Side-chain edits in a nanobody modelled against an acyl carrier protein

The target was the Act minimal PKS acyl carrier protein from Actinomycetes: MSTLDMPRLKEIMRATADEDTDVDWEGDLLDQPFTDMGFDSLAVLEIATSIQQRFGLVMPDEVVAELTTPRSVIDYVNAHRPATA

The starting nanobody, numbered sequentially like the target, was: QVQLQESGGGLVQAGGSLRLSCKASGITGRISLMTWYRQAPGKERELVALIFDDGRKFTVDSVKGRFTISRDNVQNTVYLEMNNLKPEDTAVYYCNAYTSEENENYWGQGTQVTVSS

Here is the predicted structure of the unmutated complex.
């Protein structure tokens, strides 16, 4: 996987979601804060860990704290694949 | 044609300051994220700071409190204000502009920053 998009991010979010999450999976989630969907800081770190494993990139905890929406996560991940020429 | 042009680098003594600029031209899409990286000789390129188009920003711990990132969305320009520079900050600094709708990364050619002790 060389690119993160919303469908792939939803897969990771679903794997992390629990009974406390309240996600409209068919809605437009790009700009919805993770906390509004019931993902706490630990859950967001788990999402980031899964992304780091799948994409082979580093996401420092301090950066993850600033990635409050799916859009920001997607933009960060895709921006950090600079080796393409 | 898309061009990113860094400027503002140079030679400075430890404790000194520099302000880097990177102007992106020829980009027709929204630049959702602008990022500064640096690469010292013999080392891998590393993240320094980033800023989203809504103004949210991040600076890595090694430069936190010394470097400040900002951007001008009208001119598509990102800045890196570097204060209290240390010899370990010596590197080529690169800017990157990411356009989310096109899923494209654009890179500048880099600007040399050299901090002498």
């Amino acid at each position: 996987m060389s690119t993160l998009d919303m469908p792939r991010l939803k897969e990771i979010m679903r794997a992390t979601a629990d009974e406390d999450t309240d996600v409209d999976w068919e809605g437009d989630l790009l700009d919805q804060p993770f906390t509004d969907m019931g993902f706490d800081s630990l859950a967001v770190l788990e999402i980031a860990t899964s992304i780091q494993q799948r994409f082979g990139l580093v996401m420092p905890d301090e950066v993850v704290a600033e990635l409050t929406t799916p859009r920001s996560v997607i933009d960060y991940v895709n921006a950090h694949r600079p080796a393409t020429a | 044609q898309v061009q990113l042009q860094e400027s503002g680098g140079g030679l400075v003594q430890a404790g000194g300051s520099l302000r880097l600029s990177c102007k992106a031209s020829g980009i027709t899409g929204r630049i959702s994220l602008m990022t500064w990286y640096r690469q010292a000789p013999g080392k891998e390129r590393e993240l320094v700071a980033l800023i989203f188009d809504d103004g949210r920003k991040f600076t890595v711990d090694s430069v936190k409190g010394r470097f400040t990132i900002s951007r001008d969305n009208v001119q598509n320009t990102v800045y890196l204000e570097m204060n209290n520079l240390k010899p370990e900050d010596t590197a080529v600094y690169y800017c990157n502009a990411y356009t989310s709708e096109e899923n494209e990364n654009y890179w500048g050619q880099g600007t040399q920053v050299t901090v002498s002790s």

All structures, and every judgement of whether binding rose, fell or held, were computed rather than measured.

The first round introduced Phe52Leu, Phe58Asn and Tyr98Arg into the binder, and the variant was predicted to perform worse than the starting design. In CDR2, Phe52 had rested against target Leu67 and Ser72, and Phe58 against Glu62 and Val63. In CDR3, Tyr98 had lain across target Asp75, Asn78 and Ala79, hydrogen bonding to Asn78. Removing three aromatic rings plausibly cost too much packing, but the variant could not be placed reliably and no single edit could be blamed.

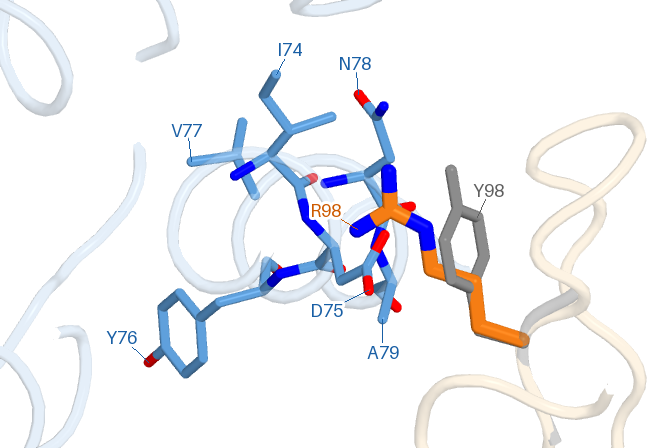
Tyr98Arg, laid onto the earlier pose beside target Ile74 to Ala79, with the old side chain gray, the new one orange and target residues blue. Here and below, any dashes link polar atoms that lie close in one sampled model; only those that persist from model to model count as bonds in the text.

The second round combined Thr35Gln and Asn103Asp, and the predicted outcome was, in a word, better. In CDR1, Thr35 had made no consistent contact, whereas the longer glutamine reached target His80 with a hydrogen bond. In CDR3, Asn103 had only grazed target Thr3, Asn78 and Arg81, whereas aspartate formed a salt bridge with Arg81. Binder Tyr37 lost its packing on His80, Tyr98 lost its hydrogen bond, and Asn105 shifted its bond from the backbone of target Asn78 to that of Ala79. The gains apparently outweighed the losses, and both edits were carried into the running best.

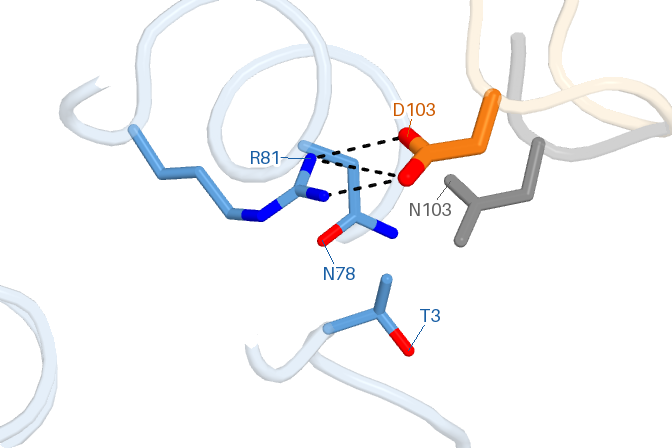
Asn103Asp with target Thr3, Asn78 and Arg81.

In the third round the binder was altered by Leu50Ile, Phe52Trp and Ser100Lys, and its modelled grip was greatly loosened. In CDR2, Leu50 had packed against target Tyr76, near Phe52 on Leu67 and Ser72, while Ser100 in CDR3 had only brushed Asp75. Earlier branching and a larger ring may have disturbed the fit, although without a dependable model of the complex the cause remained open.

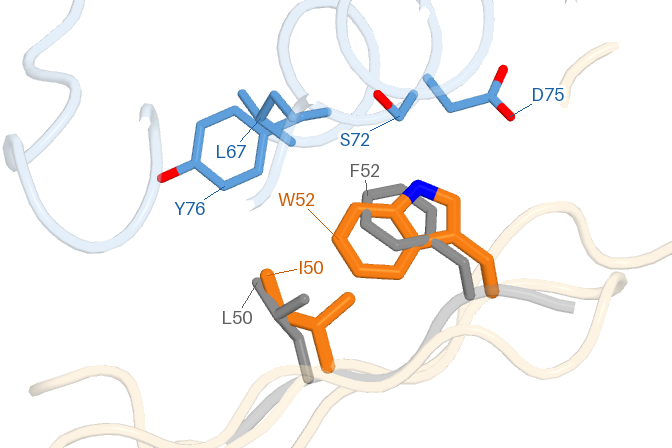
Phe52Trp and Leu50Ile with target Leu67, Ser72, Asp75 and Tyr76.

Introducing Ser32Ala, Leu33Ile and Asn105Leu in the fourth round raised predicted binding. The two CDR1 residues had by then been making only glancing contact. Now Ala32 packed against target Asp75, Ile33 against Asp75 and Tyr76, and the nearby binder Arg30 gained a salt bridge with Asp75, suggesting that the loop sat more closely on this helix. Leu105, which has no polar side-chain group, lost the hydrogen bond to the target Ala79 backbone. All three edits were carried forward.

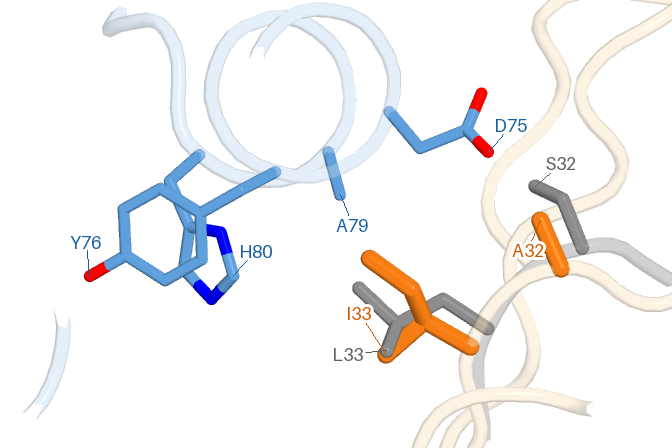
Leu33Ile and Ser32Ala with target Asp75, Tyr76, Ala79 and His80.

The fifth round tested the reversion Leu105Asn, which was predicted to outperform the running best. Leucine had scarcely met target Ala79, and asparagine restored the hydrogen bond to its backbone. A small polar residue thus seemed to suit this site, and the previous gain could be assigned to the CDR1 pair. This variant became the running best.

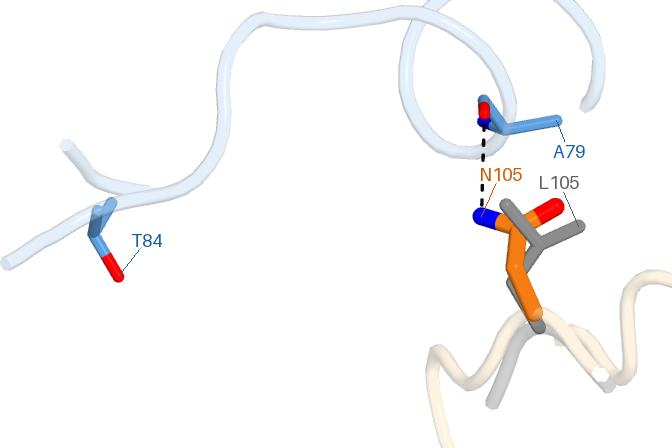
Leu105Asn with target Ala79 and Thr84.

For Arg56Asn, in the sixth round, the computed verdict was neutral. This CDR2 arginine had hydrogen bonded to the backbone of target Glu66 and to Thr68. Asparagine kept only the first bond, while binder Phe52 gained contact with target Tyr76. Neither the length nor the charge of arginine appeared essential, but the edit was not adopted.

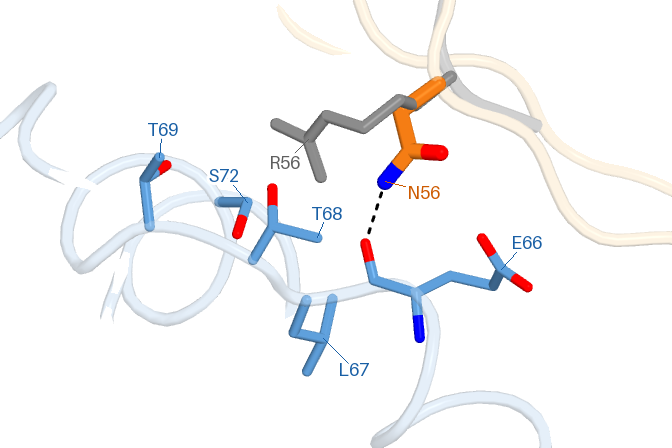
Arg56Asn with target Glu66 to Thr69 and Ser72.

The seventh round made the edit Arg56Phe, and the modelled grip weakened sharply. The ring lay against target Glu66 but formed neither hydrogen bond. New contacts from binder Phe52 to target Tyr76 and from Phe58 to Pro60, and a salt bridge from binder Lys64 to target Glu62, did not compensate. A bulky nonpolar group was probably a poor neighbour for this polar patch.

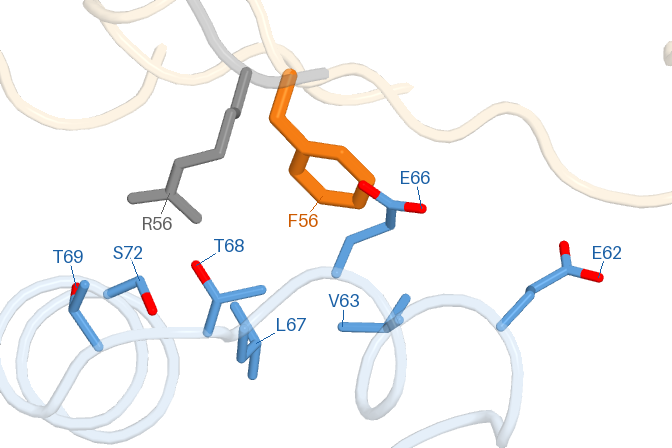
Arg56Phe with target Glu62, Val63, Glu66 to Thr69 and Ser72.

Introducing Asn105Trp in the eighth round lowered predicted binding by a large margin. Tryptophan kept the hydrogen bond to the target Ala79 backbone and added packing there, and binder Phe52 again reached target Tyr76. These contacts did not explain the loss. Together with the leucine result, it suggested that the site disfavored larger hydrophobic residues, even one able to make the bond.

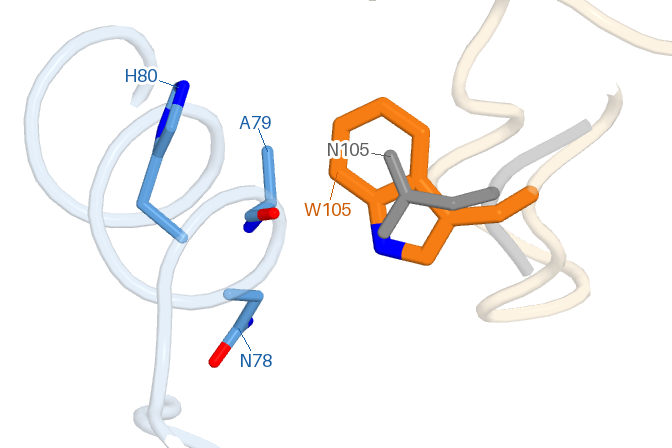
Asn105Trp with target Asn78, Ala79 and His80.

In the ninth round, the Arg56Asn and Ser100Arg variant was predicted to perform on par with the running best. This time Asn56 only skimmed target Glu66 and Thr68, so even the backbone bond seemed dispensable. Unlike serine, Arg100 formed a salt bridge with target Asp75, but it also approached the positive Arg71. Binder Asp53 came near the like-charged Asp75, while binder Arg30 was no longer close to Arg71. Attraction and repulsion may have cancelled, and neither edit was kept.

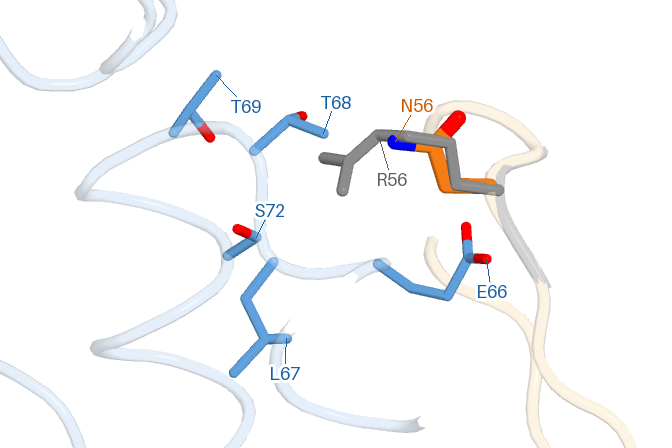
Arg56Asn with target Glu66 to Thr69 and Ser72.

The tenth round joined Phe58Val, Ser100Asn and Asp103Asn, and the prediction was, in short, worse. Val58 still packed against target Glu62 and Val63 and added Glu66, Asn100 stayed as peripheral as serine, and binder Gln35 gained packing on target His80. The clearest loss was the salt bridge to target Arg81, which the uncharged Asn103 could not form. That was a likely cause, though not an isolated one.

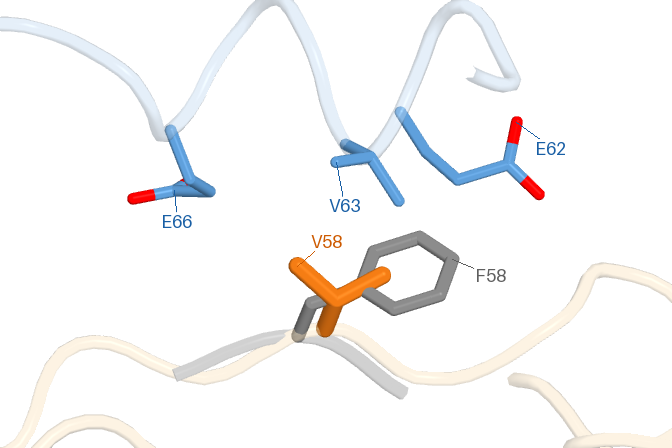
Phe58Val with target Glu62, Val63 and Glu66.

The eleventh round altered the binder by Phe52Val, which loosened its predicted hold. Phenylalanine had covered target Leu67 and Ser72, whereas valine made no lasting contact and was presumably too short to reach them. Added packing of binder Ile33 on target Tyr76 did not make up the difference.

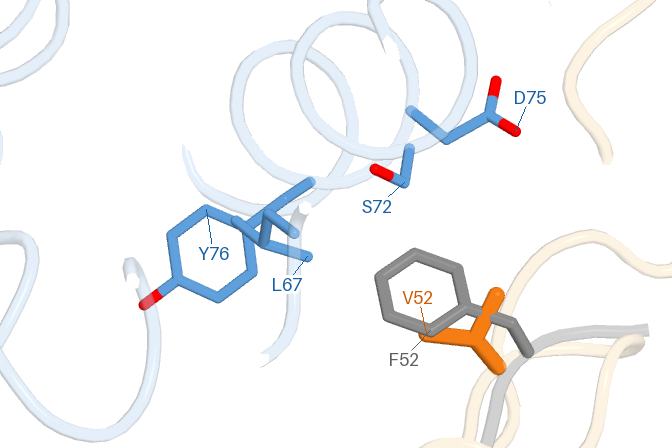
Phe52Val with target Leu67, Ser72, Asp75 and Tyr76.

Introducing Ile33Leu with Ser100Arg in the twelfth round reduced computed binding. Isoleucine had packed against target Asp75, but leucine merely brushed Ala79 and His80. Arg100 reproduced the salt bridge and charge rearrangements of the ninth round, where it had been tolerated. Suspicion therefore fell on Leu33, whose branch lies farther from the backbone and may have fitted the helix less well.

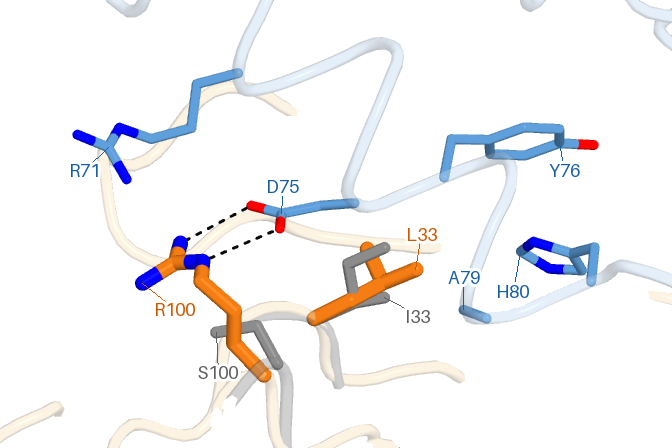
Ile33Leu and Ser100Arg with target Arg71, Asp75, Tyr76, Ala79 and His80.

The Phe58Ile variant of the thirteenth round was predicted to match the running best. Isoleucine kept the packing on target Val63 and exchanged Glu62 for Glu66. A sizeable aliphatic side chain could apparently stand in for the ring here, although phenylalanine was retained.

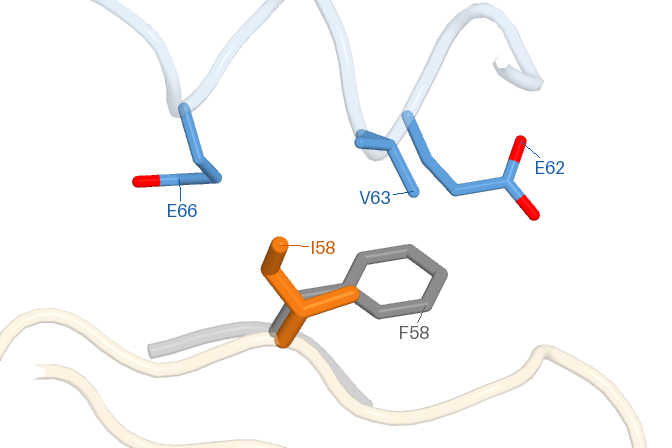
Phe58Ile with target Glu62, Val63 and Glu66.

For Ile33Val, Arg56Tyr and Phe58Val, in the fourteenth round, the computed verdict was far worse. Val33 still packed against target Asp75, which binder Phe52 now also touched, and Val58 met Glu62, Val63 and Glu66. Tyr56 lay against target Thr68 but made neither of arginine's hydrogen bonds. The resemblance to Arg56Phe pointed to the ring at position 56, though the two smaller valines may have contributed.

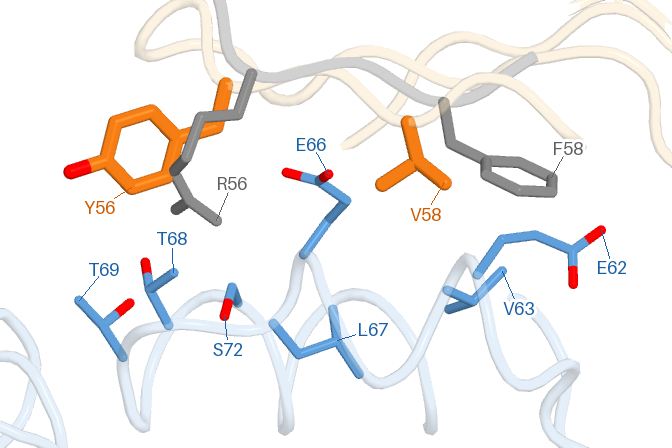
Arg56Tyr and Phe58Val with target Glu62, Val63, Glu66 to Thr69 and Ser72.

In the fifteenth round the binder received Arg56Asn and Lys57Arg, and its modelled grip stayed about as it was. Asn56 bonded to the target Glu66 backbone but not to Thr68. At the adjacent CDR2 position, arginine kept the charge of lysine and made equally slight contact with Glu66, which probably explained the lack of effect. The running best stood.

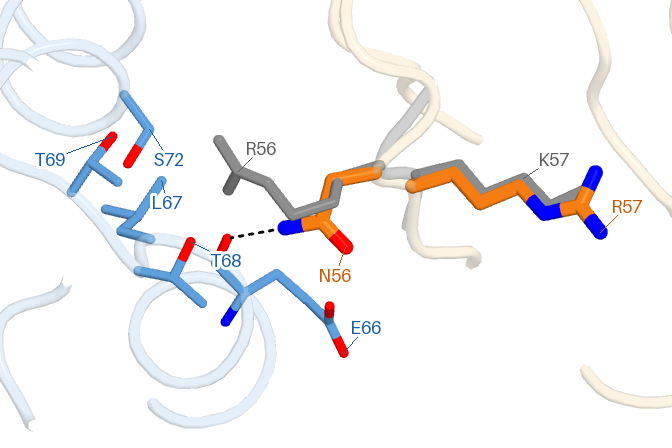
Arg56Asn and Lys57Arg with target Glu66 to Thr69 and Ser72.

Introducing Arg56Leu, Tyr98Asn and Ser100Tyr in the sixteenth round greatly lowered predicted binding. The edits removed the polar group facing target Glu66 and Thr68, took away the ring resting on Asn78 and Ala79, and added bulk near Asp75. No trustworthy binding geometry emerged, so their effects could not be separated.

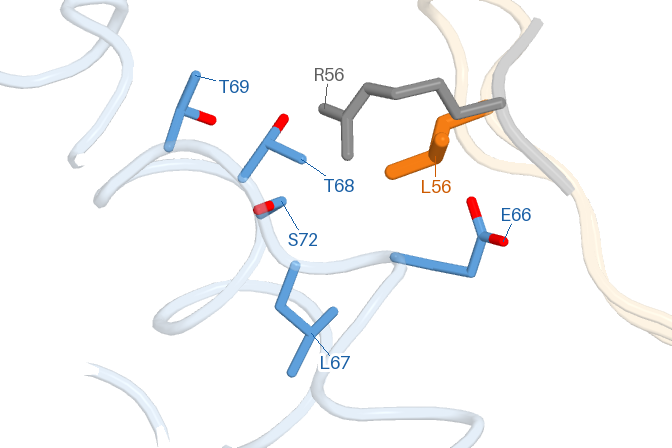
Arg56Leu, laid onto the earlier pose, with target Glu66 to Thr69 and Ser72.

The best design overall was that of the fifth round, carrying Ser32Ala, Leu33Ile, Thr35Gln and Asn103Asp. It was predicted to bind far better than the start, through a confidently modelled interface, and its sequence was: QVQLQESGGGLVQAGGSLRLSCKASGITGRIAIMQWYRQAPGKERELVALIFDDGRKFTVDSVKGRFTISRDNVQNTVYLEMNNLKPEDTAVYYCNAYTSEEDENYWGQGTQVTVSS

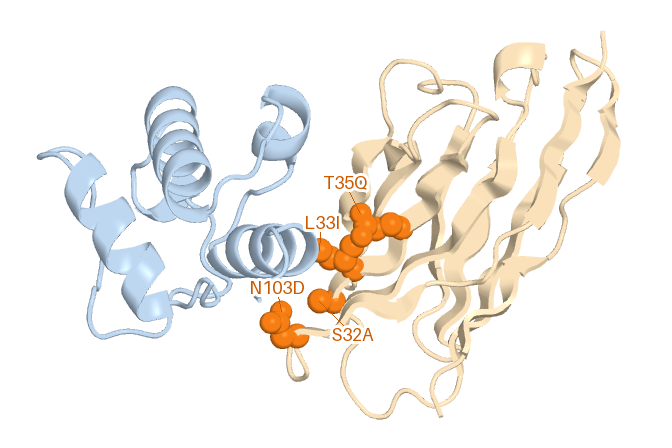
The final complex, with the target pale blue, the binder pale orange and side chains differing from the start as orange spheres.

Overall, the predictions favored a binder that covered the target from Glu62 to Arg81 with close packing and a few polar contacts. At target Asp75 they favored compact Ala32 and β-branched Ile33, accompanied by the Arg30 salt bridge. Near the C terminus they favored Gln35 for His80 and an acidic residue at 103 for Arg81, which improved the design as a pair, and a small polar Asn105 for the Ala79 backbone. Target Leu67 and Ser72 were best served by Phe52, and the Val63 patch accepted phenylalanine or isoleucine at 58. Position 56 suited arginine or asparagine. Leu50 on target Tyr76 and Tyr98 on Asn78 and Ala79 seemed worth keeping, although neither was changed alone.

The predictions argued against aromatic residues at binder position 56, leucine or tryptophan at 105, shrinking Phe52 and probably neutralizing Asp103. Extra contacts did not by themselves improve modelled binding, and an added salt bridge brought no gain where it also placed like charges side by side.